# Mutating an antibody against a DUF4258 protein

The target was a DUF4258 domain-containing protein from Flavobacteriaceae, possibly a single domain of it. The site lay mostly on helices that mixed hydrophobic and acidic side chains, with an adjoining loop and strand.

Target: MRSLHQVRIITKQDHEYYLKDFGEEPKSFQCYVNLELGLLYDEKHTIISVTFLKKKTVIIVYAMKIE

Starting antibody Fv: VH: EVQLQQSGTVLARPGASVKMSCEASGYNFTYFNMHWLKKRPGQGLEWIGTIDPESGKASYNQRFKGKAKLTAVTSTSTAYMELSSLTNEDSAVYYCTRFVYSPILPTYRYYWGQGTTLTVSS VL: DIQMTQTTSSLSASLGDRVTISCRASQDMEGRVTWYQQKPDGTVKLLIYYASNLQSGVPSRFSGSGSGTDYSLTISNLEQEDVANYFCQQRDKGILTFGGGTKLEIK

Folding the sequences together gives this model.
Amino acid sequence: MRSLHQVRIITKQDHEYYLKDFGEEPKSFQCYVNLELGLLYDEKHTIISVTFLKKKTVIIVYAMKIE
Amino acid sequence: EVQLQQSGTVLARPGASVKMSCEASGYNFTYFNMHWLKKRPGQGLEWIGTIDPESGKASYNQRFKGKAKLTAVTSTSTAYMELSSLTNEDSAVYYCTRFVYSPILPTYRYYWGQGTTLTVSS
Amino acid sequence: DIQMTQTTSSLSASLGDRVTISCRASQDMEGRVTWYQQKPDGTVKLLIYYASNLQSGVPSRFSGSGSGTDYSLTISNLEQEDVANYFCQQRDKGILTFGGGTKLEIK
């Protein structure tokens, strides 16, 4: 079994795009980030770190299992 | 694994109420909305409503306002739907589903409960 | 409320055929239309999102098109496994609306 380290970047623009087409106003940016974290957990990825940059960008470092 | 386990088949009389459940496991229950859908034989899916488990707020299809009530209990990771004033038109299979679009992937991710069959007869 | 109309409720076709299933919205959806397949066993699979984007893992014989109020799903080179109910769906400000479905059968 092998793991790859990956980075996912989530921006306020991604949040706005989600809300426009698929979400309910006024879901917060943090709620959207939690949704994306949940999707990573669904794929059995291991979250290493979550970093917020000025409340507009989130960097998620995770370990992805490849089998 | 993400799982949505729905409560069992219900037999009811007209005028009664029923409360069915959808127990979620394998994920953080409050991270995703839960949708409820109705499927009658020979008809398409009808959206009943959506519950946000974090806030407890629900939104409803206008056709189901007053008919359906959605709630969620975060301590047990369980969503509930109560249907009141039952008629034969309420006989259907009811699904809970966690589905969402991610613009980053980009794609949908979805999980469905196995369905709860409700039969309303006199 | 937004209405999604599929005027054809059932469709019969032969293996290898090309079929087109239509969906009309009561207002401009700006491409925010999704297509689903429900197999006879009840399982539901997303095929097309944003009117024309193929979901990962869906065969390329499925395609979507349309804009404004008119959208369509096309299935080319029809296979036996394509026997299913097909429905369009939209979401606007948290409100979901499904078309009535089009049941596809193979002659």

H: and L: mark the antibody's heavy and light chains, each numbered sequentially; unprefixed residues belong to the target. All structures were modeled, so every binding effect is a prediction rather than a measurement.

## Trial 1: H:Phe99Leu and H:Ile104Val

CDR-H3 received leucine in place of H:Phe99, which had no steady target contact, and valine in place of H:Ile104, which touched Arg8, Ile10, Asp14 and Glu36. Engagement was predicted to be enhanced, and this design became the running best. H:Leu99 stayed off the target, while the smaller valine kept all but Ile10. These contacts did not explain the gain.

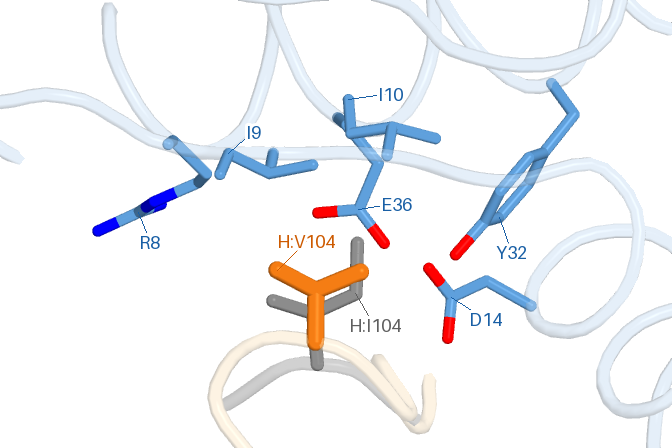
Valine in place of H:Ile104 near Arg8, Ile10, Asp14 and Glu36, with old side chains gray, new ones orange and target residues blue. Here and below, any dashes link polar atoms that lie close in one sampled model; a bond that most other predictions lack is treated as absent in the text.

## Trial 2: H:Tyr31Ile and L:Asp92Tyr

Isoleucine went in place of H:Tyr31, which lay against Asn34 and Gly38, and tyrosine in place of L:Asp92, which had no steady contact. Calculations indicated that the pair disfavored complex formation. Isoleucine touched Leu35 instead, L:Tyr92 found no partner, and H:Asn33 and H:Asp52 lost their bonds to Lys27. A branched side chain may have covered the helix less well than a flat ring.

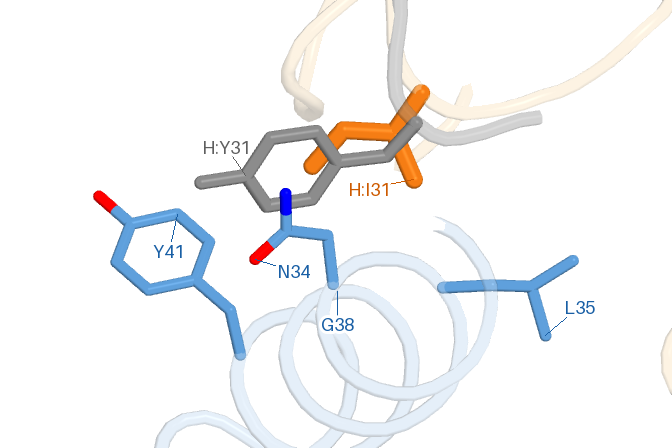
Isoleucine in place of H:Tyr31 near Asn34, Leu35 and Gly38.

## Trial 3: H:Val100His and H:Tyr101Phe

CDR-H3 took histidine in place of H:Val100 and phenylalanine in place of H:Tyr101, which had touched Leu35 and Phe22, respectively. Predicted binding worsened sharply. The model could not place the antibody reliably, leaving the new contacts unknown. Possibly the larger, polar histidine suited the hydrophobic surface poorly.

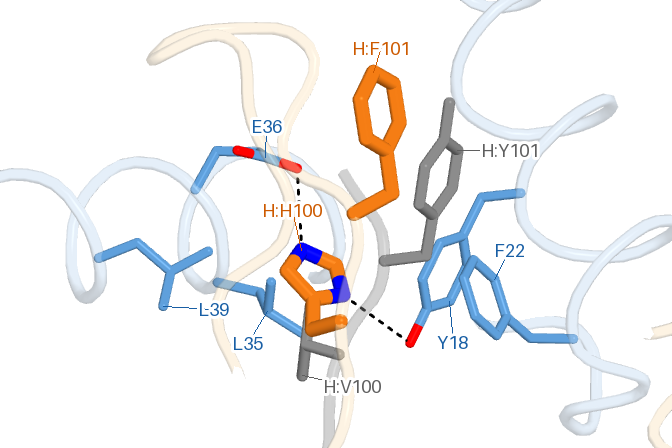
Histidine in place of H:Val100 and phenylalanine in place of H:Tyr101 near Tyr18, Phe22 and Leu35.

## Trial 4: H:Ser59Asn and L:Lys93Tyr

Asparagine went in place of H:Ser59, which grazed Glu24 and Glu25, and tyrosine in place of L:Lys93, which grazed Lys20, Gly23 and Glu24. Engagement was expected to be preserved, and the running best stood. Asparagine made no steady contact and tyrosine only skimmed Lys20 through Glu24, suggesting that both positions were peripheral.

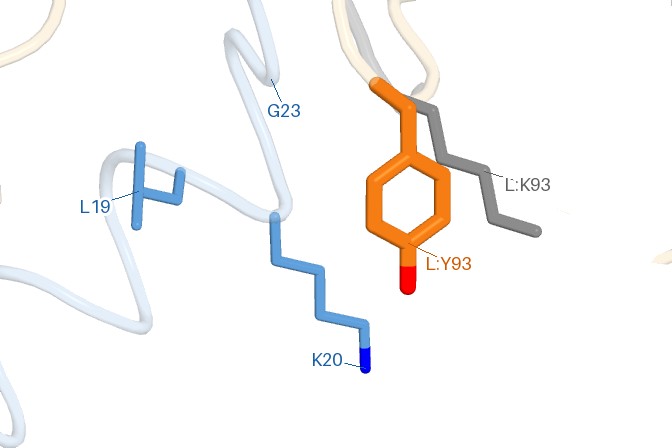
Tyrosine in place of L:Lys93 near Leu19, Lys20 and Gly23.

## Trial 5: H:Asp52Tyr and H:Tyr101Phe

Tyrosine went in place of H:Asp52, which formed a salt bridge with Lys27, and phenylalanine in place of H:Tyr101, which touched Phe22. Calculations indicated that the pair strongly favored complex formation, and it was carried forward into the running best.

H:Tyr52 rested on Glu25 and Pro26, H:Phe101 kept Phe22, and H:Asn33 switched its hydrogen bond from Lys27 to the Glu25 backbone. Aromatic rings pack well against proline, and removing a negative charge beside this acidic loop may also have helped, though neither mutation was tested alone.

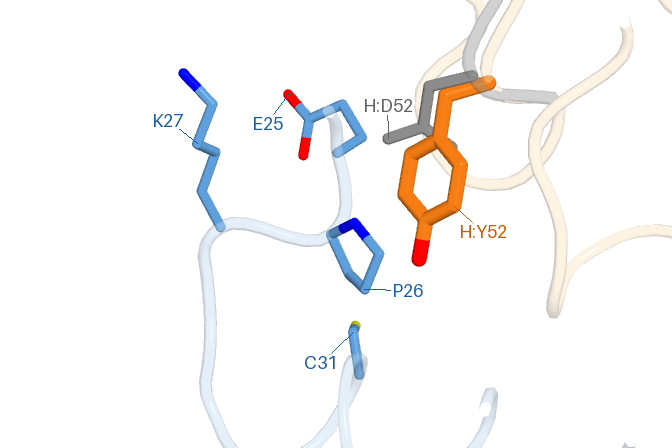
Tyrosine in place of H:Asp52 near Glu25, Pro26 and Lys27.

## Trial 6: H:Tyr52Ala and H:Glu54Ser

CDR-H2 received alanine in place of H:Tyr52, the partner of Glu25 and Pro26, and serine in place of H:Glu54, which had no steady contact. Modeled binding worsened greatly. Alanine kept Glu25 but lost Pro26, serine stayed off the target, and L:Arg91 lost its salt bridge to Glu24. A methyl group was probably too small to cover the loop.

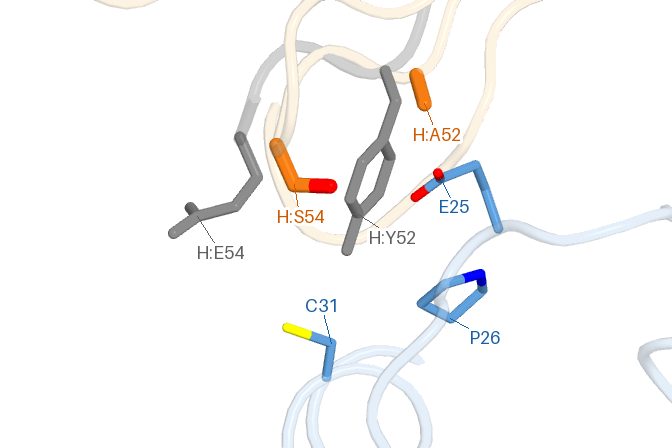
Alanine in place of H:Tyr52 and serine in place of H:Glu54 near Glu25 and Pro26.

## Trial 7: H:Tyr31Leu and H:Pro103Ala

Leucine went in place of H:Tyr31, beside Asn34 and Gly38, and alanine in place of H:Pro103, nestled among Asp14, Tyr17, Tyr18 and Tyr32. Engagement was predicted to be severely impaired. Leucine kept only Asn34. Alanine retained Asp14 and gained a backbone hydrogen bond to Glu36, but left the tyrosines. Proline's rigid ring had probably both filled that aromatic pocket and shaped CDR-H3.

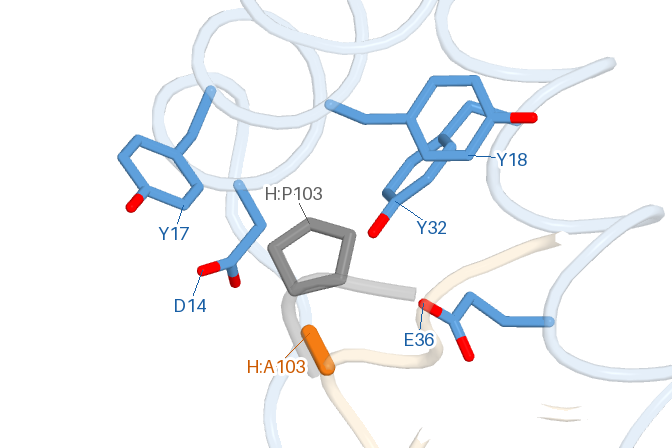
Alanine in place of H:Pro103 near Asp14, Tyr17, Tyr18, Tyr32 and Glu36.

## Trial 8: H:Phe32His and L:Arg91His

Histidine went in place of both H:Phe32, which covered Leu35, Gly38 and Leu39, and L:Arg91, which touched Phe22 and paired with Glu24. Calculations indicated that this strongly disfavored complex formation. H:His32 kept the leucines and hydrogen-bonded to the Leu35 backbone, but lost Gly38. L:His91 touched Asp21 and Phe22 without the salt bridge. Being polar but mostly uncharged, histidine probably filled neither role well.

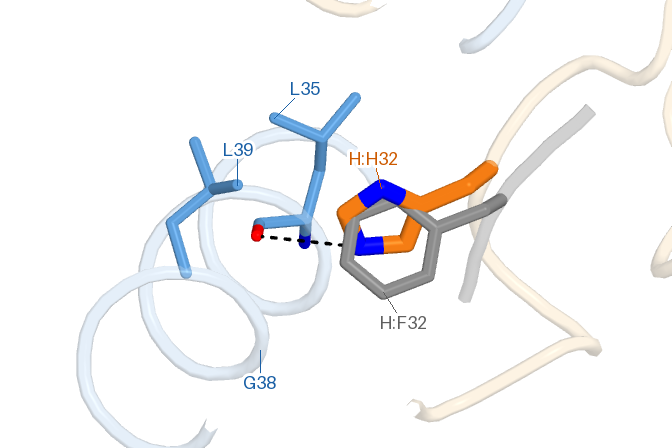
Histidine in place of H:Phe32 near Leu35, Gly38 and Leu39.

## Trial 9: H:Tyr52Ala and H:Arg109Tyr

Alanine went in place of H:Tyr52, on Glu25 and Pro26, and tyrosine in place of H:Arg109, which touched Leu39 and paired with Glu43. Computed binding worsened markedly. Alanine again lost Pro26, while H:Tyr109 kept both partners but traded the salt bridge for a hydrogen bond. Either loss could have contributed.

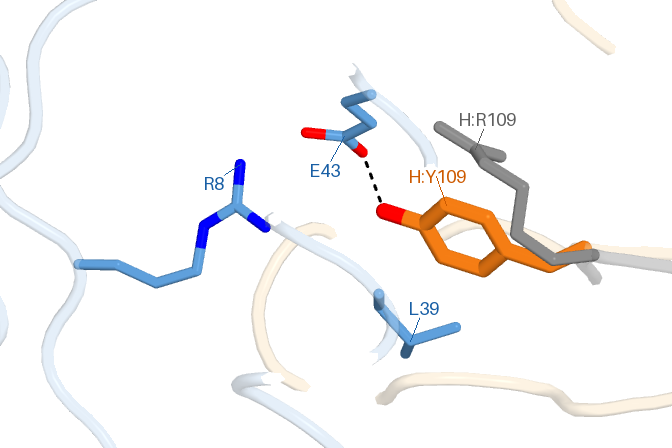
Tyrosine in place of H:Arg109 near Leu39 and Glu43.

## Trial 10: L:Arg32Ser and L:Tyr50Glu

Serine went in place of L:Arg32, which lay against Asp21, and glutamate in place of L:Tyr50, which hydrogen-bonded to it. Engagement was expected to be impaired. Serine made no steady contact, and glutamate brought a negative charge close to Asp21, probably replacing attraction with repulsion.

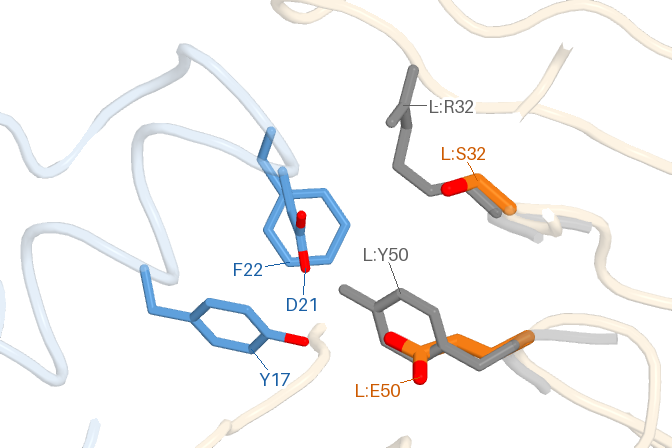
Glutamate in place of L:Tyr50 and serine in place of L:Arg32 near Tyr17, Asp21 and Phe22.

## Trial 11: H:Pro103Lys and H:Arg109Phe

CDR-H3 took lysine in place of H:Pro103, from the tyrosine pocket, and phenylalanine in place of H:Arg109, the partner of Leu39 and Glu43. Calculations indicated that the pair heavily disfavored complex formation. Lysine formed a salt bridge with Asp14 and a backbone hydrogen bond to Glu36, but left the tyrosines. Phenylalanine touched Leu39 and Glu43 without charge pairing. The new bonds apparently could not offset these losses.

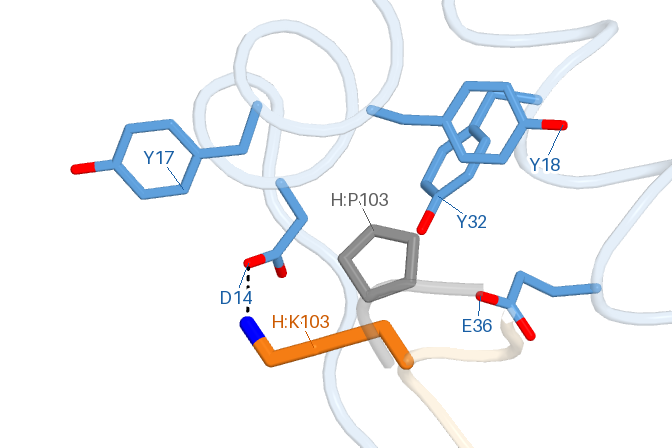
Lysine in place of H:Pro103 near Asp14, Tyr17, Tyr18, Tyr32 and Glu36.

## Trial 12: H:Tyr31Leu and H:Val104Ile

Leucine went in place of H:Tyr31, on Asn34 and Gly38, and isoleucine in place of H:Val104, which by then touched Arg8, Ile10, Asp14 and Glu36. Predicted binding worsened steeply. Isoleucine kept those partners, but leucine lost Gly38, and H:Pro103 lost Tyr18 and Tyr32. The missing ring or a nudge from the bulkier isoleucine might have been responsible.

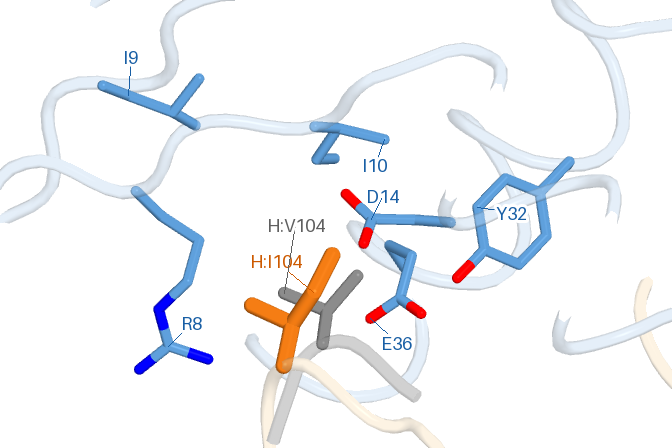
Isoleucine in place of H:Val104 near Arg8, Ile10, Asp14 and Glu36.

## Trial 13: H:Tyr108Arg and L:Leu96Ile

Arginine went in place of H:Tyr108 and isoleucine in place of L:Leu96; the old residues only brushed Phe22 and Glu24, respectively. Engagement was predicted to be greatly impaired. Neither replacement held a steady contact, and the links from H:Pro103 to Tyr32, H:Val104 to Ile10 and L:Tyr50 to Asp21 vanished. The cause may have been indirect, through loop support.

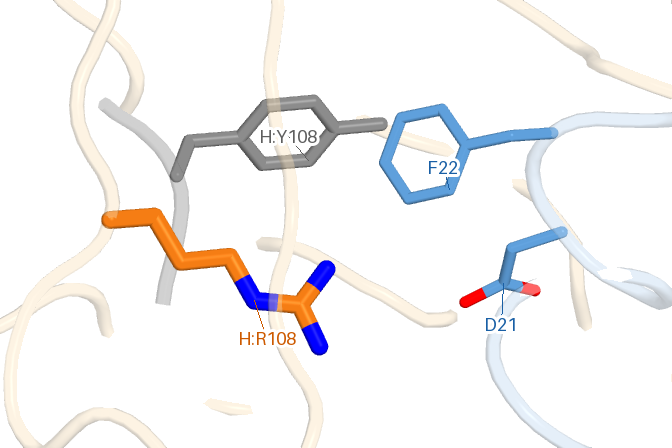
Arginine in place of H:Tyr108 near Asp21 and Phe22.

## Trial 14: H:Val104Arg and L:Tyr50Gly

Arginine went in place of H:Val104, against Arg8, Ile10, Asp14 and Glu36, and glycine in place of L:Tyr50, bonded to Asp21. Calculations indicated that this strongly disfavored complex formation. Arginine paired with Asp14 and hydrogen-bonded to the Ile9 backbone, but glycine lost Asp21, and H:Pro103 lost Asp14, Tyr18 and Tyr32. The long side chain may have displaced the loop tip.

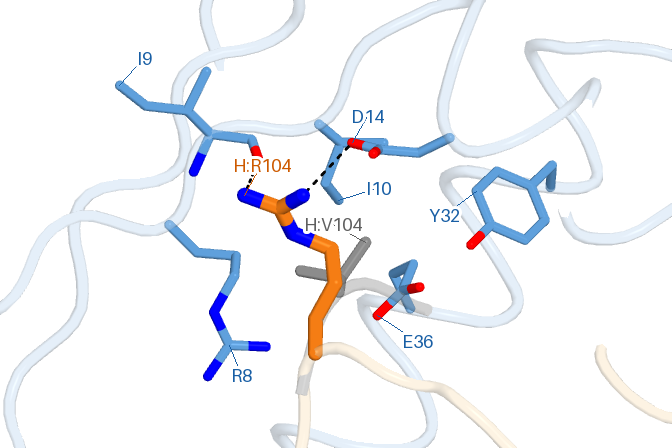
Arginine in place of H:Val104 near Arg8, Ile9, Ile10 and Asp14.

## Trial 15: H:Tyr31Leu and H:Asn33Glu

CDR-H1 received leucine in place of H:Tyr31, on Asn34 and Gly38, and glutamate in place of H:Asn33, which hydrogen-bonded to Glu24 and the Glu25 backbone. Modeled binding worsened sharply. Leucine again lost Gly38, glutamate touched only Phe22, and L:Arg91 lost its salt bridge to Glu24. Glutamate lacked asparagine's hydrogen-bond donor, and the acidic loop probably repelled it.

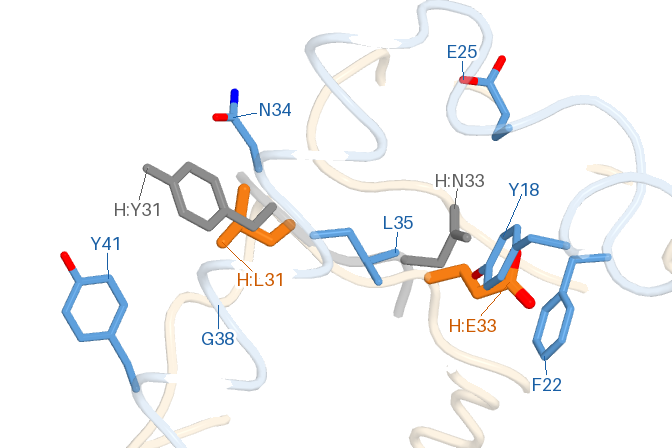
Leucine in place of H:Tyr31 and glutamate in place of H:Asn33 near Phe22, Glu25, Asn34 and Gly38.

## The final design

The overall best came from trial 5 and carried H:Tyr52, H:Leu99, H:Phe101 and H:Val104. It was predicted to bind far better than the start, with moderate confidence in the interface.

Final sequence: VH: EVQLQQSGTVLARPGASVKMSCEASGYNFTYFNMHWLKKRPGQGLEWIGTIYPESGKASYNQRFKGKAKLTAVTSTSTAYMELSSLTNEDSAVYYCTRLVFSPVLPTYRYYWGQGTTLTVSS VL: DIQMTQTTSSLSASLGDRVTISCRASQDMEGRVTWYQQKPDGTVKLLIYYASNLQSGVPSRFSGSGSGTDYSLTISNLEQEDVANYFCQQRDKGILTFGGGTKLEIK

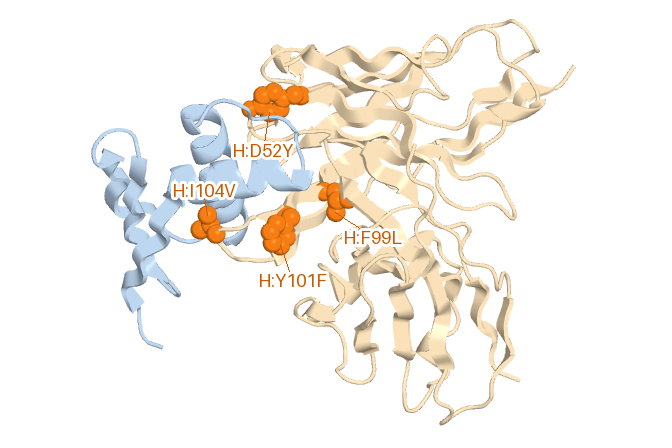
The final complex, with the target pale blue, the antibody pale orange and side chains differing from the start as orange spheres.

## What this target wants

Because mutations came in pairs, single-position preferences remain inferences. The predictions favored aromatic rings at H:31 and H:32 over the helix around Gly38, at H:52 against Pro26, and at H:101 against Phe22. They favored proline at H:103 in the tyrosine pocket, flanked by compact hydrophobic residues at H:100 and H:104.

The acidic residues were best met by positive charges or hydrogen-bond donors: H:Arg98 at Asp42, H:Arg109 at Glu43, L:Arg91 and H:Asn33 at Glu24, H:Ser102 at Glu36, and L:Arg32 and L:Tyr50 at Asp21.

The predictions argued against acids near Asp21 or the Glu24–Glu25 loop, against removing contacting rings or arginines, and against trading close packing at the CDR-H3 tip for a salt bridge.